Engineer: The target is a HEPN domain-containing protein: MKPKSQKLIAKAQESYQAAQVLNEQGFYDFAASRAYYGMFYIAEAFLWEQDLTFSSHGAVIAAFGRDIAKKWIVPLEFHRFLINAQNKRATADYSVDDDLKITDVEVEILLDHCQQFISFATENL

The starting design is an antibody Fv: VH: QVQLVQSGAEVKKPGSSVKVSCKASGGTSKNYSVSWVRQAPGQGLEYLGEVAALFGKTNYNKKFKGRVTITADKSTSTAYMELSSLRSEDTAVYYCARTEPSKDPYEEGKQYWGQGTMVTVSS VL: DVVMTQSPLSLPVTLGQPASISCRSSQSLEDYKGNSDLNWFQQRPGQSPRRLIYKASNRDSGVPDRFSGSGSGTDFTLKISRVEAEDVGVYYCMQDLHKPATFGQGTKLEIK

Predicted starting complex, target first:
């Protein structure tokens, strides 16, 4: 495992822990955002092991799908998890519509997916 | 430019095994995937499986799982496909195809094909 | 496994005329981002396969612009706007969204 990938996994663990605290305190929008970044840092770690970096979130997510998930380096559903998390983050960061607010159930799902990303990277990188 | 050179033609008896190599040349990286496809005489293409070289992660067509083993040696830029318990219907040309990752995430990586390896299974 | 069905299986074409090959999948090839993971390959006589089209409509590097792909979901088409002598060969569609990757039966293109 390359040193930068180790740092990205550590940053993902910190982001996951922050998301747990925010969820416990009822800050579901902020918890969703931190859970997404936990998964995003893991995606970057896998790509960095292939000497790949990208300057936008969309590019990272596209490459994670093409080069990692489609190649079965991780479970294929991890690409879907990451896309869903990005959509939830976008809603959480920018929407003021009460009908679009992130629920505790949705945060728990995001936390579960984030934990799966971190565990898989720790075991396989 | 990447070139893939496969090992030479083989004649095998039923029940034996064959191992076909696929060596890349031309300044390749360690970050690639290799797929294996076969074509029986006069027939179409059939997918066997693939390996992501960096992690050694494989994906097999379950029609062949248990008989097919695909590996990659990153230090020599060579992929291998081994087919065991050979039958006459395994007589085919075996191709390797190598995909290099593209720096543009919205494009597919460049794909290169070996010349093919004829494997004949006869008694 | 996903079944890929090509039509026609044999396609005689007059030089300079258009050609069209159909491919249908038994399951949707649309991925989570809305792209269709359908590829087209050409195999000239005595040669290895060559990818022409990826993700239904994107021309691979070095492929002439007379080749175009279209379709989504389960129905796909490869078109050659003006057939040239070098286009003789067998054309295959292939899906790589569902495990395992599967090919169509092939369409043999011949010059009349």

Numbering is sequential along each chain, with HC and LC marking the binder's heavy and light chains. How does it sit?

Analyst: All the structures and binding outcomes here are predicted from modelled complexes, not measured. The Fv covers a mostly helical site. HC CDR2 rests against target E49, Q50, W72 and I73, while HC CDR3 lies over A59 and A62 and makes backbone hydrogen bonds to R66. LC CDR1 reaches target R80 and I83, and both LC D37 and LC D96 form salt bridges with target K70.

Engineer: Does LC D96Y hurt or help binding?

Analyst: It hurts, in the prediction. The CDR3 aspartate pairs with target K70, whereas the tyrosine mutant cannot be placed reliably. Lost charge or added bulk could be responsible. The start remains the working design.

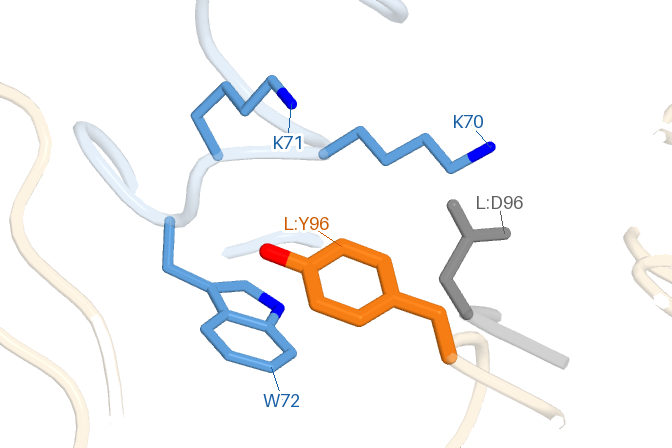
LC D96Y beside target K70, K71 and W72, with the old side chain gray, the new one orange and target residues blue. Only one of the repeated predictions is pictured each time, with dashes for its possible hydrogen bonds; only those that persist from model to model count as bonds in the text.

Engineer: If we swap in HC P105F, does the binder hold on any differently?

Analyst: Yes, it is predicted to lose much of its hold. This CDR3 proline nestles against target F54, A59, A62 and A63. With phenylalanine there is no dependable pose, so the contacts cannot tell us why. Proline stays.

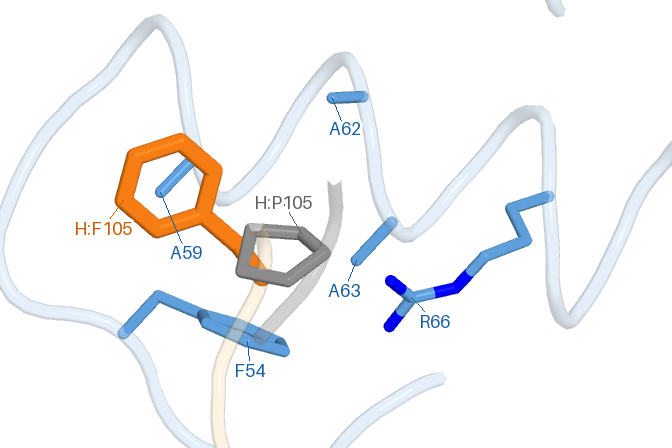
HC P105F with target F54, A59, A62, A63 and R66.

Engineer: Any binding penalty from HC N31Y together with HC Y106S?

Analyst: Yes, a large predicted penalty, and neither is kept. HC N31 in CDR1 touches target Q50, while HC Y106 in CDR3 hydrogen-bonds to the backbone of target G58 and A59 and leans on A62. The mutant's placement is uncertain, and this pair alone cannot apportion the blame.

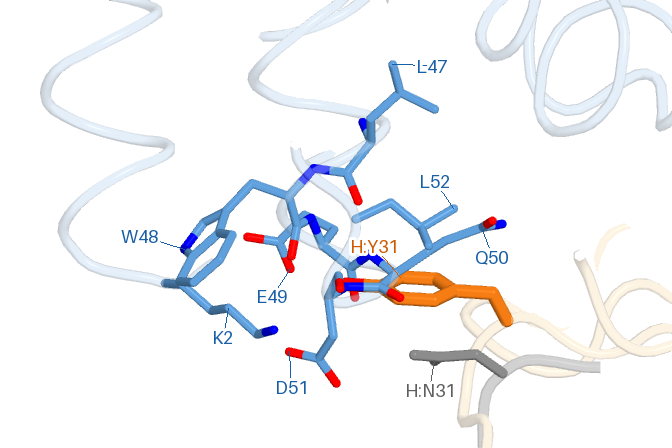
HC N31Y, overlaid on the earlier design's pose, near target E49, Q50 and D51.

Engineer: What's the verdict on HC N31K?

Analyst: Neutral, with predicted binding about unchanged. Lysine rests on target Q50 as asparagine does, which may explain the tolerance. HC E50 also picks up a contact with target W72, to no evident benefit. Asparagine stays.

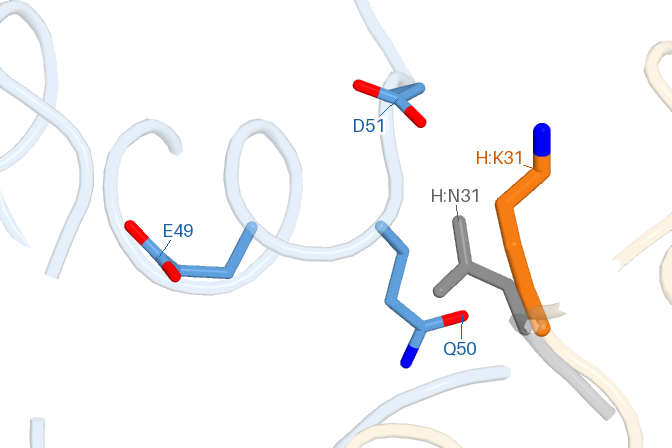
HC N31K with target E49, Q50 and D51.

Engineer: Is the HC K57E mutant a better binder than the working design?

Analyst: No, it is predicted to be poorer. This CDR2 lysine lies along target W72 and I73, and the glutamate mutant has no trustworthy pose. A shorter, acidic side chain may suit those largely nonpolar neighbours less well. Lysine is retained.

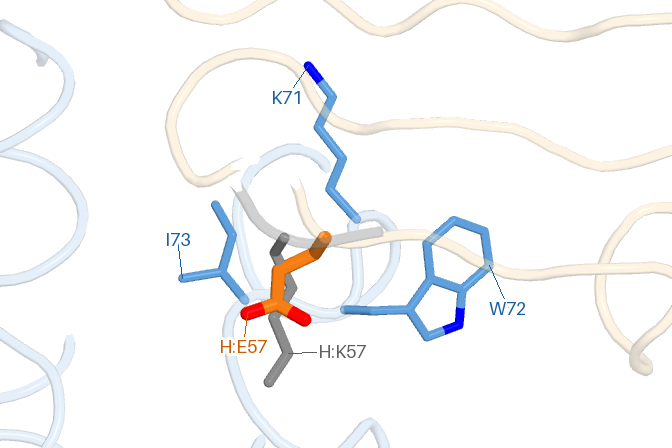
HC K57E with target K71, W72 and I73.

Engineer: Could HC D104K give a tighter hold?

Analyst: No, the modelled hold stays similar. This CDR3 position binds target R66 through its backbone, which probably explains why it tolerates a charge reversal. HC S33 loses a hydrogen bond to target K71, and HC P105 slips off A62 and A63, at little apparent cost. The mutation is not kept.

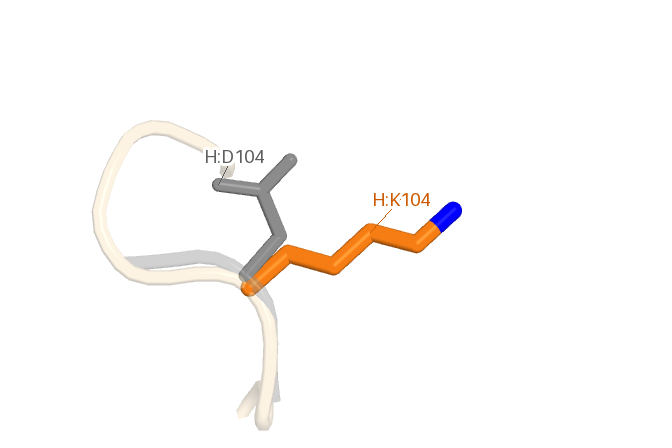
HC D104K, with no target residue near enough to draw.

Engineer: Does LC K99L help or hurt?

Analyst: Neither, by the prediction. Both lysine and leucine at this CDR3 position lie against target W72, suggesting that the contact needs no positive charge. The working design is unchanged.

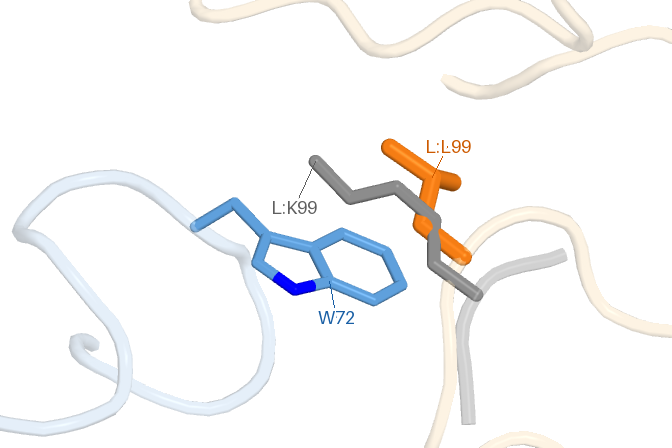
LC K99L beside target W72.

Engineer: With LC D96G swapped in, is the hold any different?

Analyst: Yes, it is expected to loosen. Glycine cannot make the salt bridge to target K70, and the mutant's arrangement is unresolved. Since tiny glycine and bulky tyrosine both do worse, losing the aspartate seems a likelier cause than crowding. Aspartate stays.

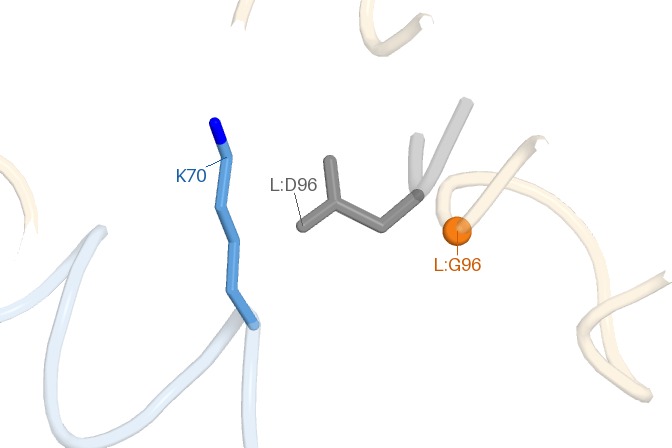
LC D96G beside target K70.

Engineer: Any penalty from HC N31Y alone?

Analyst: Yes, a predicted penalty, so it is dropped. The asparagine touches target Q50, but where tyrosine would sit is unclear. As lysine is tolerated, the rigid ring may be the difficulty. The loss is smaller than the double mutant's, suggesting that HC Y106S adds harm there.

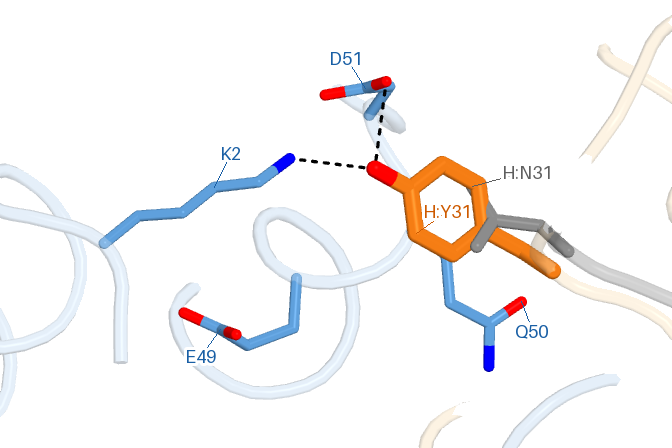
HC N31Y with target K2, E49, Q50 and D51.

Engineer: What's the verdict on LC K33D?

Analyst: Very favourable: predicted binding improves greatly, and this becomes the working design. The CDR1 lysine rests on target I83, while aspartate only grazes A62, H79 and I83. With target K70 and R80 in this region, relief of charge repulsion is a plausible explanation.

Contacts shift elsewhere too. HC E50 meets target W72, HC F55 meets I68, and LC D31 settles against K70. HC S33 loses its bond to target K71, HC P105 leaves A62, and LC D96 gives up its salt bridge to K70, so that bridge appears dispensable in this setting.

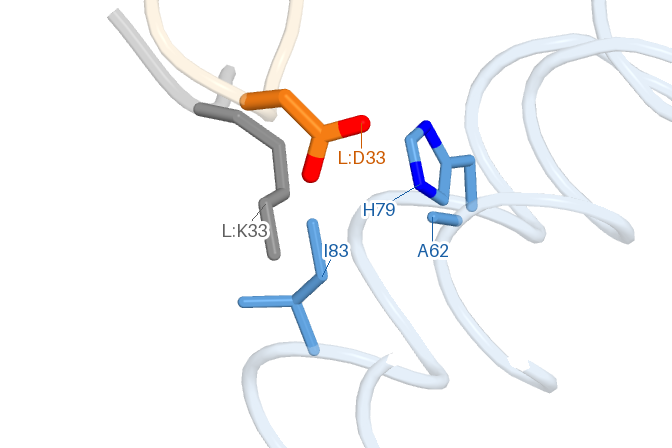
LC K33D with target A62, H79 and I83.

Engineer: Does combining HC L54V and LC K99A make a better binder than the working design?

Analyst: Yes, a better one in the prediction, and both mutations carry forward. Valine in HC CDR2 keeps leucine's contacts with target E49 and Q50, and alanine keeps lysine's contact with W72. LC D31 stops packing against target K70. Smaller side chains seem sufficient, but the contacts don't explain the gain, and neither mutation can be credited alone.

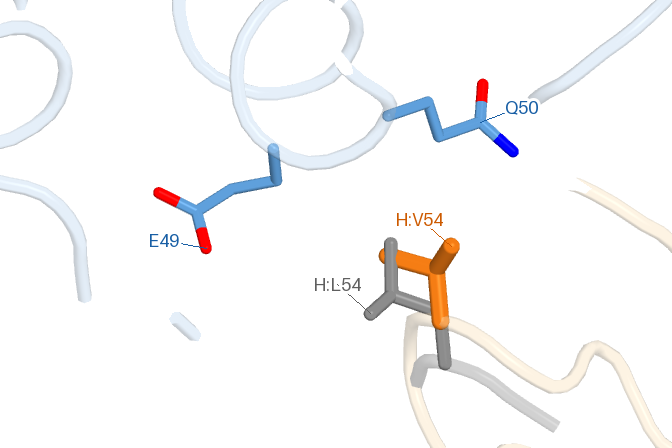
HC L54V with target E49 and Q50.

Engineer: Could HC P105Y tighten the hold?

Analyst: No, the computed hold is similar, and proline stays. Tyrosine keeps target F54, A59 and A62, loses A63 and adds a backbone hydrogen bond to R66. HC Y106 comes off target A62, while LC D31 packs against K70 again. So an aromatic ring can fit here. Phenylalanine's poor showing comes from a different working design, so either the hydroxyl or the background could account for the contrast.

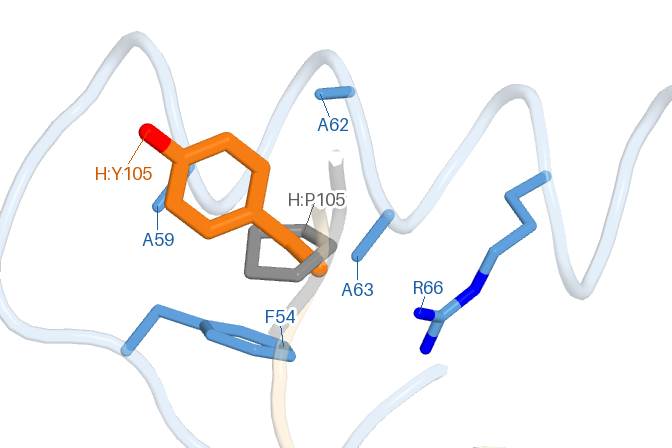
HC P105Y with target F54, A59, A62, A63 and R66.

Engineer: Does LC Y32E hurt or help?

Analyst: It is predicted to hurt. In the working design this CDR1 tyrosine lies against target L76, H79 and R80. Glutamate keeps the latter two and forms a salt bridge with R80, but loses L76. At target K70, LC L97 loses contact as LC D31 gains packing. The ring's broad surface is apparently worth more than the new charge pair, and tyrosine stays.

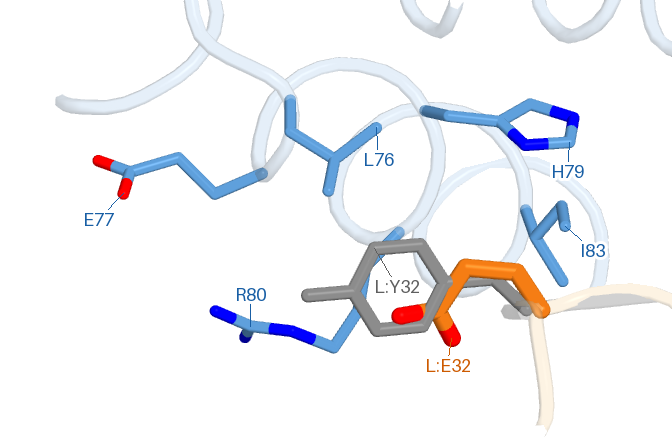
LC Y32E with target L76, H79 and R80.

Engineer: If we swap in LC Y32F and LC D37R, does the hold change?

Analyst: Yes, the predicted hold is far weaker, and neither is kept. Phenylalanine retains target L76 and R80 but loses H79. Arginine, also in CDR1, replaces a salt bridge to target K70 with a glancing contact. Among other shifts, HC V54 leaves target E49 and HC F55 leaves I68, although HC S33 regains its bond to K71. Putting a positive charge beside target K70 is the natural suspect, but the two mutations are not separated.

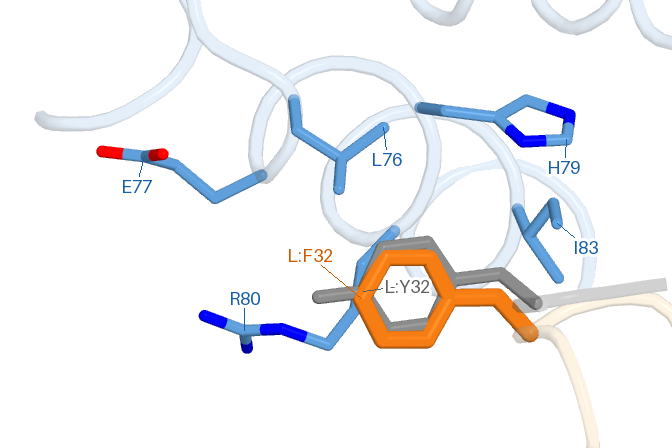
LC Y32F with target L76, H79 and R80.

Engineer: Any binding penalty from LC D33L?

Analyst: None predicted, and no bonus either. Leucine sits more fully against target A62, H79 and I83, which aspartate only skims. LC D31 gains packing on target K70, and LC K55 no longer sits close to that like charge. Since a neutral residue does as well, the earlier gain here may owe more to removing lysine than to adding an acid. Aspartate stays.

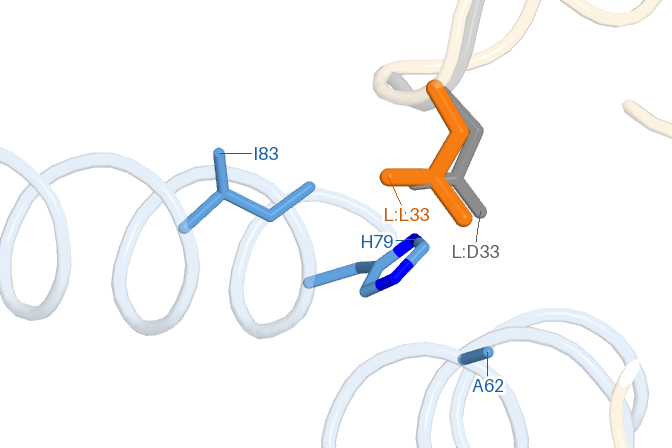
LC D33L with target A62, H79 and I83.

Engineer: And the verdict on HC D104L?

Analyst: Neutral, with computed binding much the same, so it is not adopted. The backbone bond to target R66 persists, while HC P105 gains its own and loses A63. Acidic, basic and nonpolar residues all serve here, as expected of a backbone contact.

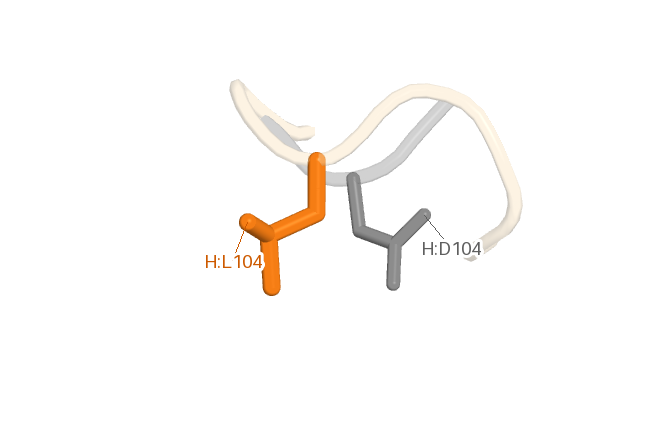
HC D104L, with no target residue close enough to show.

Engineer: Is the LC D31W mutant a better binder than the working design?

Analyst: Yes, it is predicted to be better, and it is kept. The CDR1 aspartate forms a salt bridge with target K70. Tryptophan instead spreads across K70, L76, H79 and R80 and hydrogen-bonds to H79. LC D33 now pairs with target K70 and rests on H79, LC K55 is no longer near K70, and LC Y32 gives up L76 and H79. The likely advantage is that a large ring covers the helix while a neighbour takes over the charge pairing.

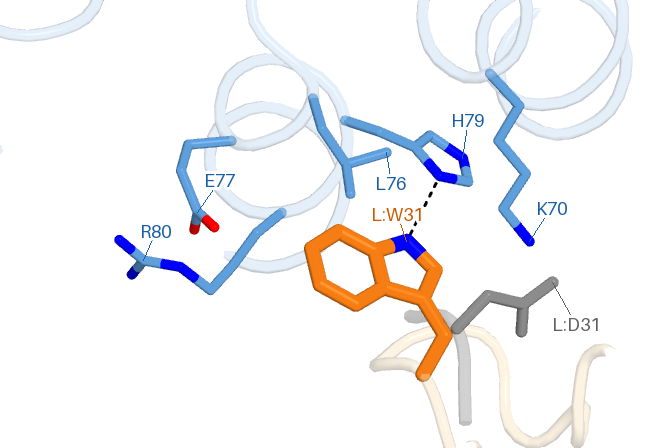
LC D31W with target K70, L76, H79 and R80.

Engineer: Which design comes out best overall?

Analyst: The one carrying HC L54V, LC D31W, LC K33D and LC K99A. It has a confidently modelled interface and is predicted to bind far better than the start: VH: QVQLVQSGAEVKKPGSSVKVSCKASGGTSKNYSVSWVRQAPGQGLEYLGEVAAVFGKTNYNKKFKGRVTITADKSTSTAYMELSSLRSEDTAVYYCARTEPSKDPYEEGKQYWGQGTMVTVSS VL: DVVMTQSPLSLPVTLGQPASISCRSSQSLEWYDGNSDLNWFQQRPGQSPRRLIYKASNRDSGVPDRFSGSGSGTDFTLKISRVEAEDVGVYYCMQDLHAPATFGQGTKLEIK

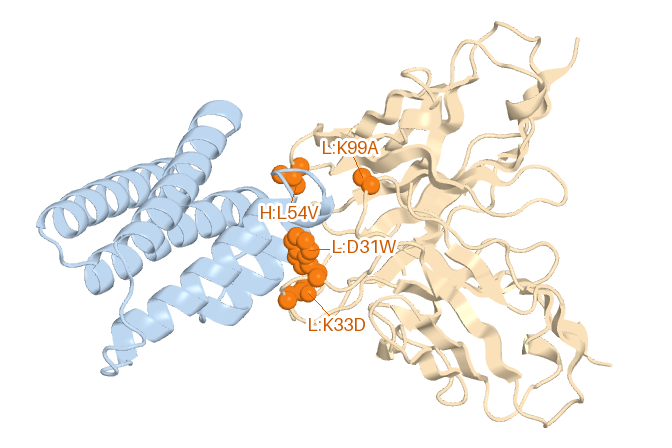
The whole final complex, with the target pale blue, the binder pale orange and side chains that differ from the start as orange spheres.

Engineer: What does this target want from a binder?

Analyst: The predictions favor acids around target K70, supplied by LC D33 and LC D37, and aromatic coverage of target L76, H79 and R80, supplied by LC W31 and LC Y32. They also favor keeping LC D96, although its salt bridge does not persist.

On the heavy chain, they favor a CDR3 backbone that hydrogen-bonds to target R66, with latitude in the side chain at HC 104. Proline or tyrosine at HC 105 covers target F54, A59 and A62, and HC Y106 bonds to the backbone of G58 and A59. HC F55 provides broad aromatic packing around target F46, I68 and I73, though no mutant tests it. Small nonpolar residues suffice at HC 54 and LC 99.

The predictions argue against lysine at LC 33, glutamate at LC 32 or HC 57, tyrosine at HC 31 and, at least in the starting design, phenylalanine at HC 105. Arginine at LC 37 and serine at HC 106 also look worth avoiding, though that evidence comes only from paired mutations.